How does a small helical protein grip a surface where greasy side chains, exposed backbone and charged groups lie side by side? It has to cover the nonpolar parts without depriving the polar ones of partners. That is the problem posed by this site on a clan AA aspartic protease from Thermoprotei, and the binder is a 94-residue minibinder. All the structures and outcomes here come from computation, and none has been measured.

Target sequence, possibly one domain of the protein: MVERKYVPVRCFKGDKPSITVTLTNVMGESIELTLRVDTGFDGSVLLDKEMYRKFIVGELPESMWRRFKTLNGYLVMRTAKAVLMIEDKQLETLVLTPNDFEGKNLIGLEVLKELAIMFKEGKATCIMKAE

Starting binder: DEEVDERYVRRLANLSPSQLRQFVRRIRWFLRDTKMTLDELIEFAIEVIRILFPEVSGEEIEEFKEEFRRNASTTEEVFKIFRKILRRLKRRNQ

This is the structural model for those sequences.
């Protein structure tokens, strides 16, 4: 197999790893959102309650809501279908919200595994593409 | 539950028949890789109805659940009934 060279196609300025994506709900409506890159999050896209409400029409049955193991037991997250667009890439994904969420909107490993990302010099986060 | 954006409700009430078919087709596409039982798919469809038509009574919701249970034994049949119910509710709101 020939090793490919990767080049940046889009960079996002910031001293914390973040990317800006477009999320589309089942109603066909899109929002643009900056997500913190969190390689310690095993899930897909974690949103605050306000942003999650935009996806409520596509919410899955409660039996299908994602659960994450924590030190205090399981954290059940509300779960809805969405489409994520980054550059020319379109990915089916899940948006998630825990009941008492007060943190940053996150992008986790379930989505990050479909991307090539470089955190450059503590100043930018770049989407990479094979030449 | 949580309040639904009233703009969603108004937009859906004004969909043409072809736009309603496109909406159901988009939902089917969004769910194509989601493994759901028939009961889970029916629950999903009922929740969409509740959100989009908040004026529908709990009694009417139970009638819709019964319509699904009696008449749908496949995913395709669930989506056909779902579209039929949405169309009836849309006409009622015009």
């Amino acid at each position: 197999m020939v090793e490919r060279k990767y080049v940046p196609v889009r960079c996002f300025k910031g001293d914390k790893p973040s990317i800006t994506v477009t999320l589309t709900n089942v109603m066909g409506e899109s929002i643009e959102l900056t997500l913190r890159v969190d390689t310690g999050f095993d899930g897909s896209v974690l949103l605050d309650k306000e942003m999650y409400r935009k996806f409520i029409v596509g919410e899955l049955p409660e039996s299908m809501w994602r659960r994450f193991k924590t030190l205090n037991g399981y954290l059940v997250m509300r779960t809805a279908k969405a489409v994520l667009m980054i550059e020319d890439k379109q990915l089916e994904t899940l948006v998630l919200t825990p009941n008492d969420f007060e943190g940053k909107n996150l992008i986790g490993l379930e989505v990050l595994k479909e991307l090539a990302i470089m955190f450059k010099e503590g100043k930018a986060t770049c989407i990479m593409k094979a030449e | 539950d949580e309040e639904v954006d009233e703009r969603y409700v108004r937009r859906l009430a004004n969909l043409s028949p072809s736009q309603l078919r496109q909406f159901v087709r988009r939902i089917r596409w969004f769910l194509r890789d989601t493994k759901m039982t028939l009961d889970e798919l029916i629950e999903f469809a009922i929740e969409v109805i509740r959100i989009l038509f908040p004026e529908v009574s709990g009694e009417e919701i139970e009638e819709f659940k019964e319509e699904f249970r009696r008449n749908a034994s496949t995913t395709e049949e669930v989506f056909k009934i779902f579209r039929k119910i949405l169309r009836r509710l849309k006409r009622r709101n015009q």

In the starting model, the binder's first two helices flank the target's V26 and M27 loop, and the second also reaches the strand holding K81 to V83. The third helix follows the target from I56 to M64. Each trial mutates the best design so far and is compared with it.

What happens with Y8F + F30M + V48I?

Result: Predicted binding is about the same, so the starting design stays. In the first helix, F8 gives up tyrosine's hydrogen bonds, including those to target N25 and E29, and leans on K54. In the second, M30 keeps most of phenylalanine's contacts, while I48 in the third still touches target V57.

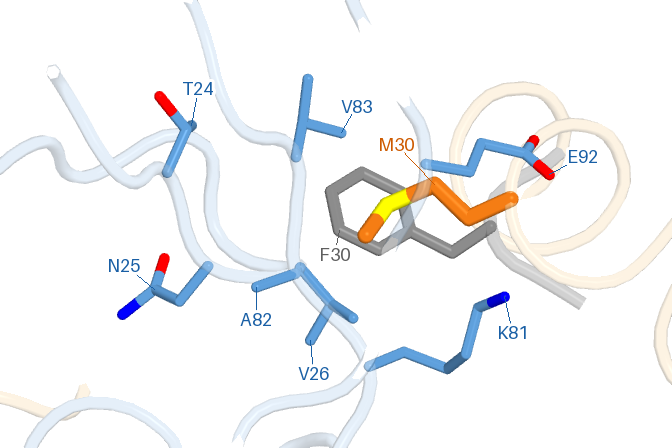
F30M beside target V26 and K81 to V83, with the old side chain gray, the new one orange and target residues blue. Only one of the repeated predictions is pictured each time, with dashes for its possible hydrogen bonds; the text goes by what most predictions agree on, which may be fewer bonds.

How does E3G + L31H + E43D fare?

Result: Predicted affinity is much lower, and the model cannot place the binder reliably. L31 lay against target K81, E43 against P61, and E3 only grazed R53. A polar histidine may suit the lysine's hydrocarbon stem poorly, or glycine may loosen the first helix.

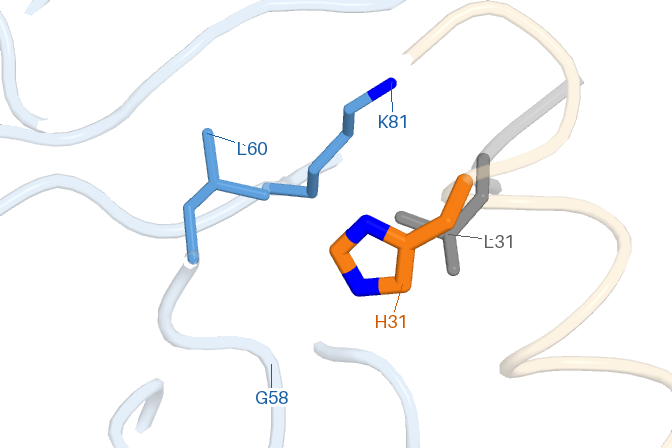
L31H near target G58, L60 and K81.

What does R26Q + F30Y + F44L do?

Result: Computed binding goes down sharply, leaving no dependable complex. Binder R26 hydrogen-bonded to the target's V26 backbone, F30 spanned V26 and K81 to V83, and F44 covered G58 to P61. With all these contacts altered together, blame cannot be assigned.

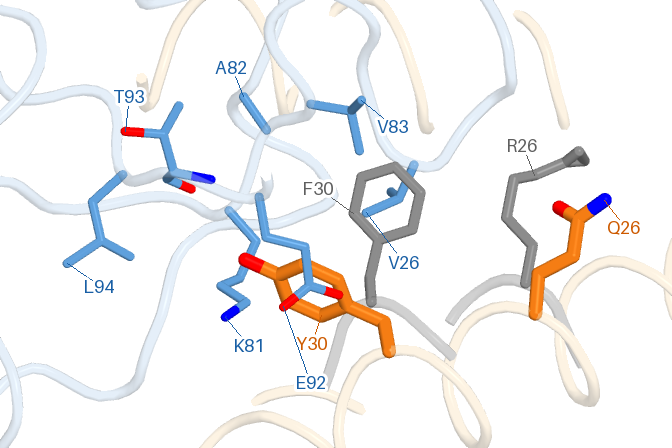
F30Y and R26Q overlaid on the earlier pose, near target V26, K81 and V83.

And F23M + R26V?

Result: This is expected to be a far weaker binder, with no settled position on the target. Both original residues touched target M27 from the second helix. Valine lacks arginine's reach and side-chain hydrogen bonding, and methionine replaces a rigid ring with a flexible chain.

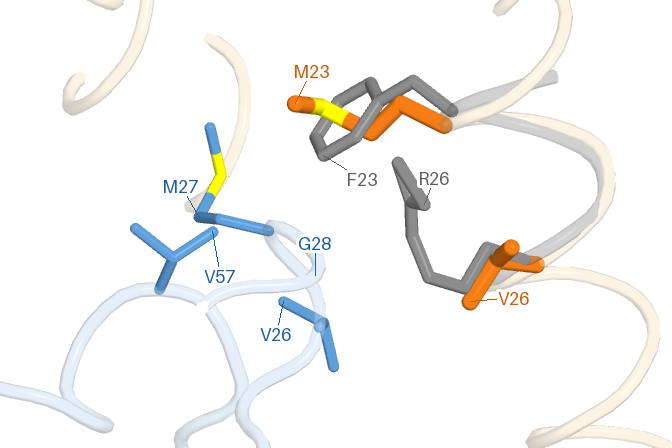
R26V and F23M overlaid on the earlier pose, near target V26, M27 and G28.

What comes of R11K + R26I + F30W?

Result: Predicted binding is much weaker, and the docking becomes uncertain. Lysine could in principle keep R11's salt bridge to target E29. The likelier problems are isoleucine's inability to replace R26's hydrogen bond, or tryptophan's bulk at position 30.

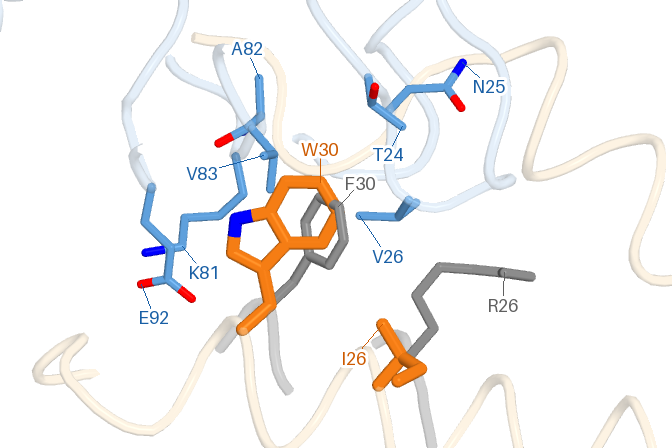
F30W and R26I overlaid on the earlier pose, near target V26, K81 and V83.

Where does F23S + E40M lead?

Result: Predicted affinity falls steeply, and no reliable arrangement emerges. Serine removes the ring that met target M27. Methionine in the third helix is poorly suited to replace E40's hydrogen bond to target S63. Either change could be responsible.

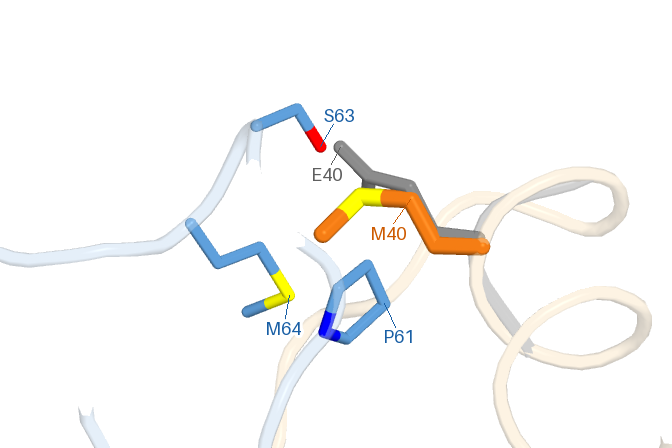
E40M overlaid on the earlier pose, near target P61, S63 and M64.

How about L12I + F30K + E40F?

Result: Computed binding drops a long way, and the binder's placement is unresolved. L12 touched target M27, and isoleucine changes the shape offered there. Lysine at 30 may bring positive charge near target K81, while phenylalanine at 40 cannot hydrogen-bond to S63.

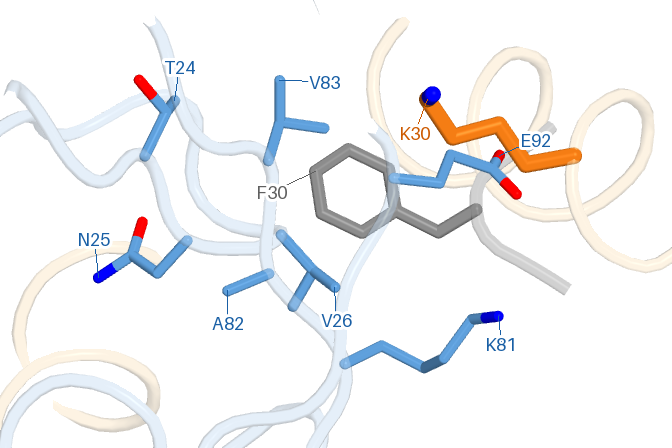
F30K overlaid on the earlier pose, near target V26, K81 and V83.

What is the effect of R11Q + R26Q + L31F?

Result: A much weaker binder is expected, without a trustworthy model of the complex. The glutamines remove the charge paired with target E29 and shorten the side chain lying along V26 to G28. Phenylalanine adds bulk beside K81.

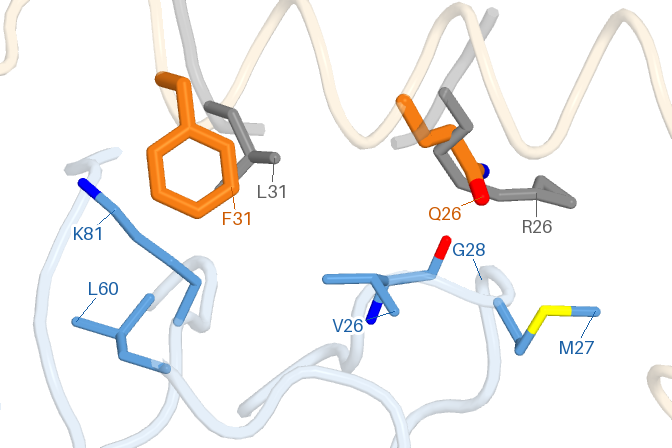
R26Q and L31F near target V26, M27, L60 and K81.

What happens with L31F + I51F?

Result: Predicted binding is weaker. F31 reaches target G58 and L60 as well as K81, but binder F44 loses E59 and L60, and E43 leaves P61. F51 keeps target I56 and loses V57. The larger rings may displace the third helix.

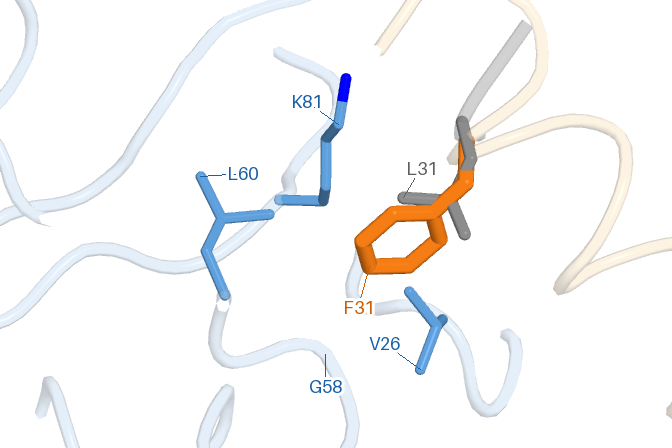
L31F among target V26, G58, L60 and K81.

How does F23Y + K35R compare?

Result: Predicted affinity is far lower, with no convincing bound position. Loop residue K35 only brushed target M64, so suspicion falls on F23Y, whose hydroxyl may fit badly in the nonpolar surroundings of target M27.

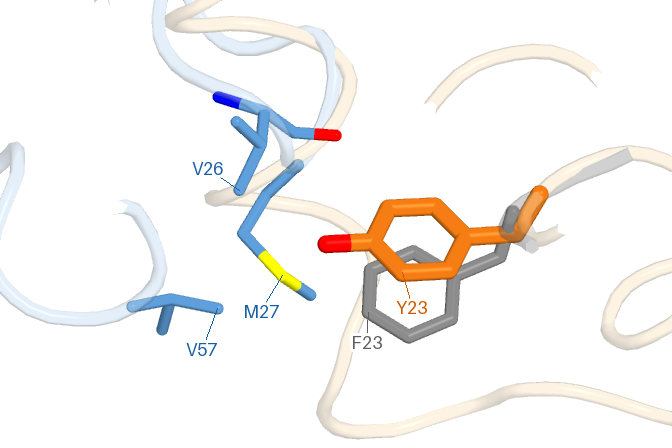
F23Y overlaid on the earlier pose, near target V26, M27 and V57.

What does V4T + D33S do?

Result: Computed binding goes up, and this becomes the best design so far. In the loop after the second helix, D33 put a negative charge near target E92, whereas neutral S33 hydrogen-bonds to it. That plausibly explains the gain, though T4, which now grazes target I56, may contribute. Binder E2 loses its salt bridge to target R78.

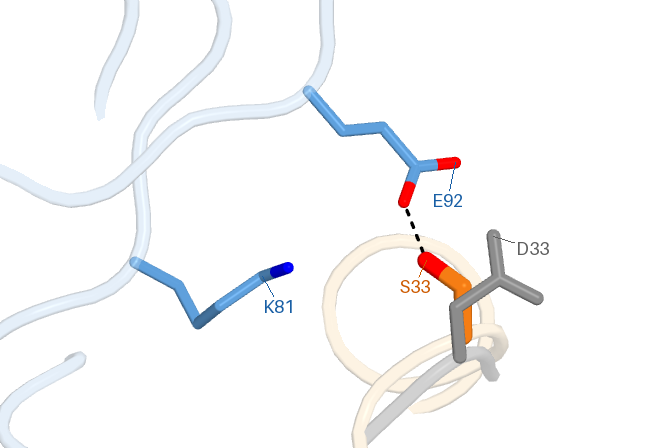
D33S near target K81 and E92.

And T34L + E40H + E47N?

Result: Predicted affinity is higher, and all three mutations are carried forward. Loop residue 34 trades a hydrogen bond to target K81 for nonpolar contact with L60 and K81, while binder S33 picks up a hydrogen bond to K81. H40 preserves glutamate's contacts with target S63 and M64, and N47 has no steady partner. Extra packing with the polar bonds still supplied may be what helps.

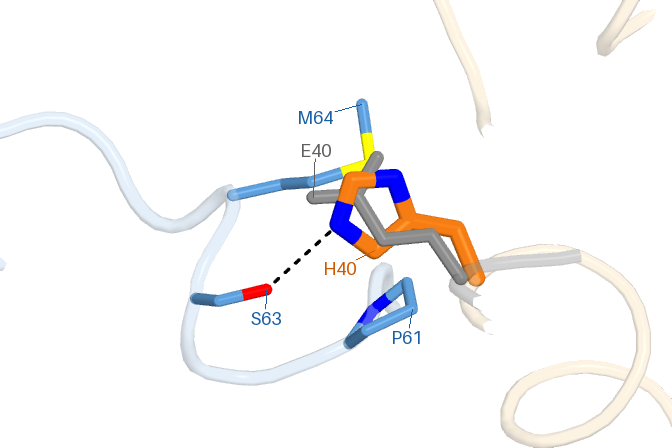
E40H beside target P61, S63 and M64.

What comes of D5E + E43D?

Result: Computed binding is essentially unchanged, and neither mutation is kept. Position 5 loses its salt bridge to target R53, and the shorter D43 still touches P61. This tolerance suggests that E3G or L31H caused the earlier loss in the trial containing E43D.

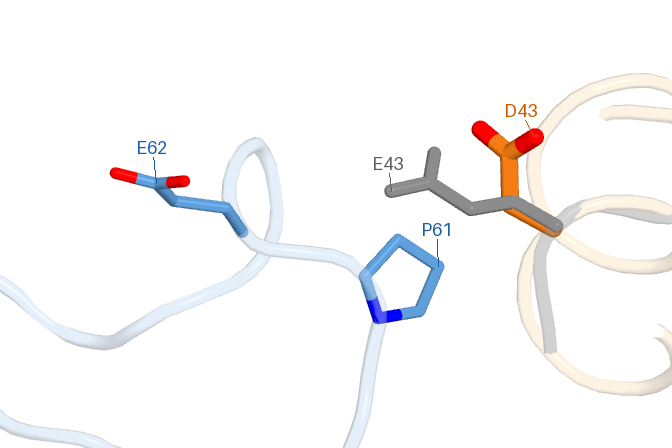
E43D near target P61 and E62.

How does D1E + R32M + F44W fare?

Result: Predicted binding is far weaker. M32 cannot form arginine's salt bridge to target E92. W44 hydrogen-bonds to the target's V57 backbone and touches P61, but abandons phenylalanine's packing along G58 to L60. Binder F30 also loses its backbone bond to K81, suggesting a wider shift. E1 merely brushes target R53.

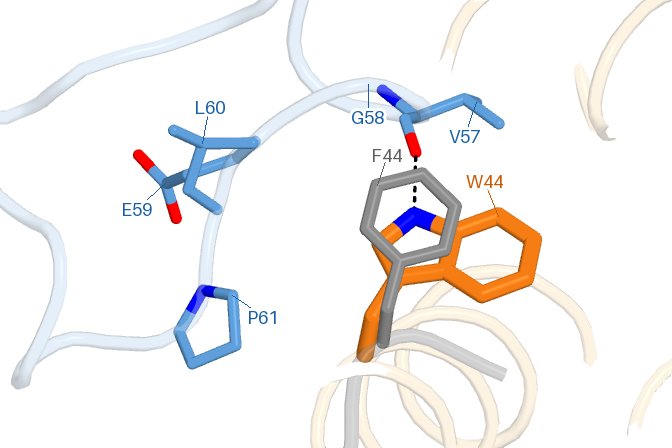
F44W beside target V57 to P61.

What about Y8F + R92E?

Result: This is expected to be a weaker binder. F8 loses the hydrogen bond to target E29, though it touches both M27 and E29. The binder's own residue 92, in its fifth helix, has no steady target contact before or after. The contacts do not settle which mutation is responsible.

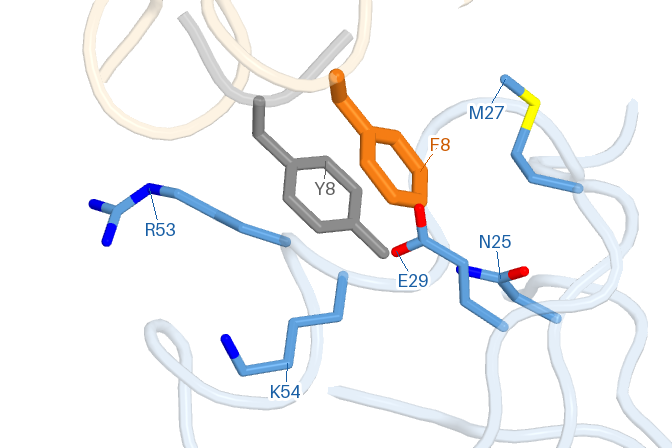
Y8F near target M27, E29 and K54.

Where does L12F + F23Y + F44H lead?

Result: Computed binding goes down steeply, and the complex is no longer well defined. L12 and F23 both met target M27, with F23 also reaching V57, and their larger replacements may crowd that area. Histidine offers target G58 to L60 a smaller, more polar ring.

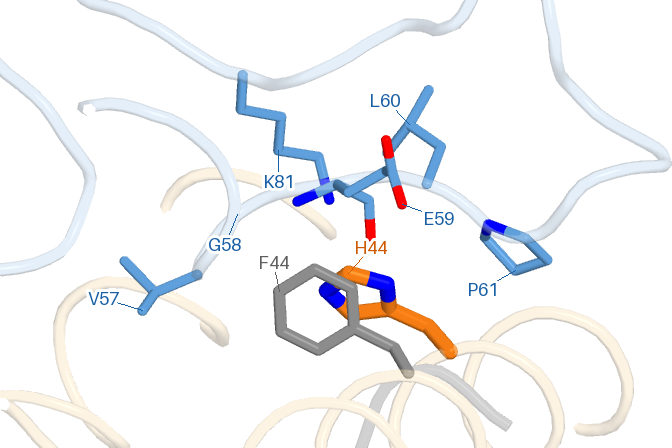
F44H near target G58, E59, L60 and P61.

What is the effect of D5Q + F30S?

Result: Predicted affinity holds about level, so the best design so far stands. Q5 has no salt bridge to target R53. S30 sheds most of the ring's packing but keeps target V26 and the backbone hydrogen bond to K81, while binder S33 loses its bonds to K81 and E92. Methionine also kept that backbone bond, which may matter more than the ring does.

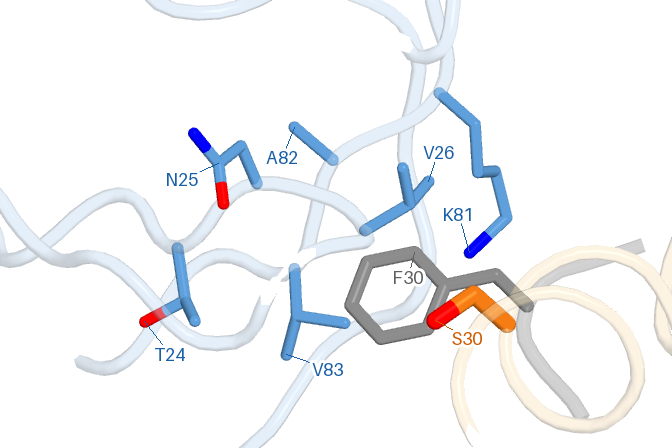
F30S near target V26 and K81 to V83.

How about L31A + E43Y?

Result: Predicted binding is much weaker. L31 only grazed target L60, A31 has no steady contact, and Y43 still meets P61. Elsewhere, binder R26 loses target G28, and F30 loses T24 and N25. Leucine may help seat the second helix, but the contacts do not explain so large a drop.

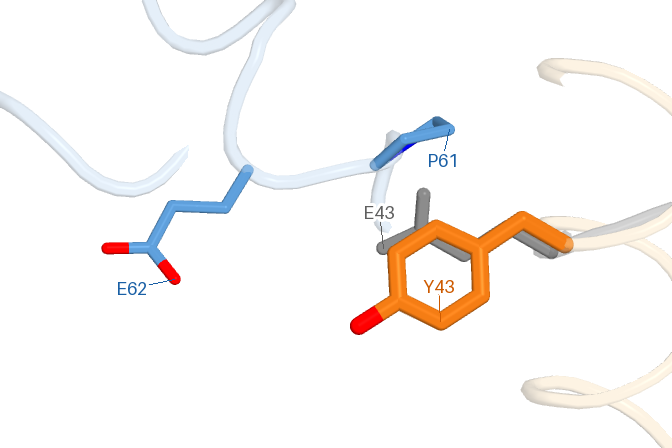
E43Y near target P61 and E62.

What happens with Y8F + V9R?

Result: A stronger binder is expected, and both mutations are kept. F8 exchanges tyrosine's hydrogen bond to target E29 for packing against M27, K54, I56 and V57, a largely nonpolar setting suited to phenylalanine. Binder T4 now rests on target R53, while R9 has no steady contact. Since Y8F also appears in an unchanged and a weaker prediction, its value seems to depend on context, with V9R perhaps helping to reposition the first helix.

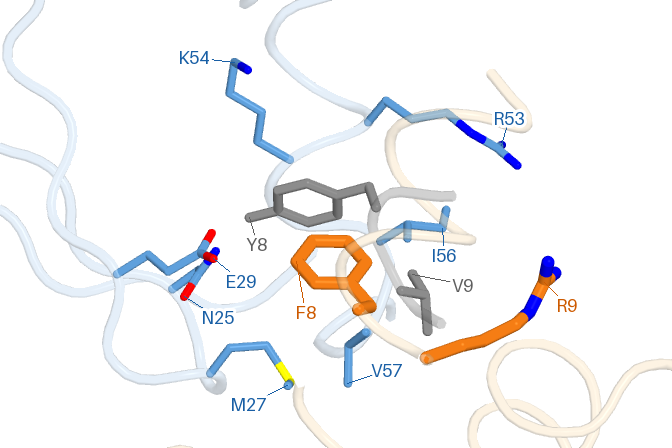
Y8F and V9R near target M27, K54, I56 and V57, with the old binder overlaid on the new pose.

This last design is the best overall. It carries V4T + Y8F + V9R + D33S + T34L + E40H + E47N, its interface is modelled with confidence, and its predicted binding is far stronger than that of the start.

Final binder: DEETDERFRRRLANLSPSQLRQFVRRIRWFLRSLKMTLDHLIEFAINVIRILFPEVSGEEIEEFKEEFRRNASTTEEVFKIFRKILRRLKRRNQ

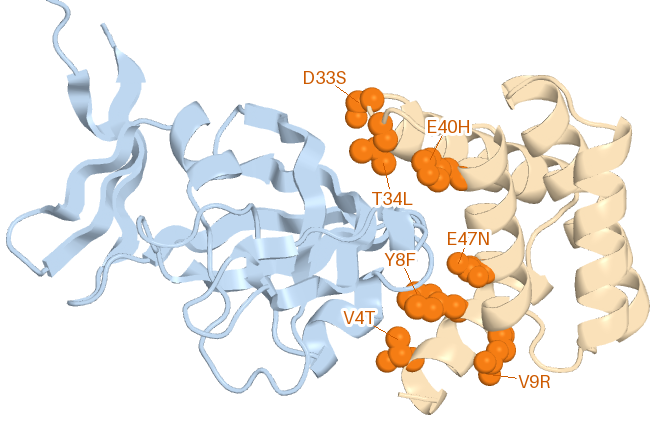
The final complex, with the target pale blue, the binder pale orange and the side chains that differ from the start as orange spheres.

So what does this target want from a binder? The predictions favor F23 and R26 against the target's V26 to G28 loop, F44 along G58 to P61, and leucine at 31. Every trial replacing one of these lowers predicted binding, although none changes it alone. They also favor nonpolar cover for target M27, I56 and V57, which F8 supplies when accompanied by R9, and for L60, which L34 supplies.

Among the polar contacts, the predictions favor arginines at binder 11 and 32 facing target E29 and E92, a small neutral hydrogen-bonding residue at 33, and a hydrogen-bonding side chain such as histidine at 40 facing S63. Position 30 tolerates methionine or serine, both of which keep its backbone bond to target K81, and the salt bridge from position 5 appears dispensable. The changes to avoid, on these predictions, are negative charge beside target E92, nonpolar residues at 40, and rings that are larger or more polar than phenylalanine at 23 and 44.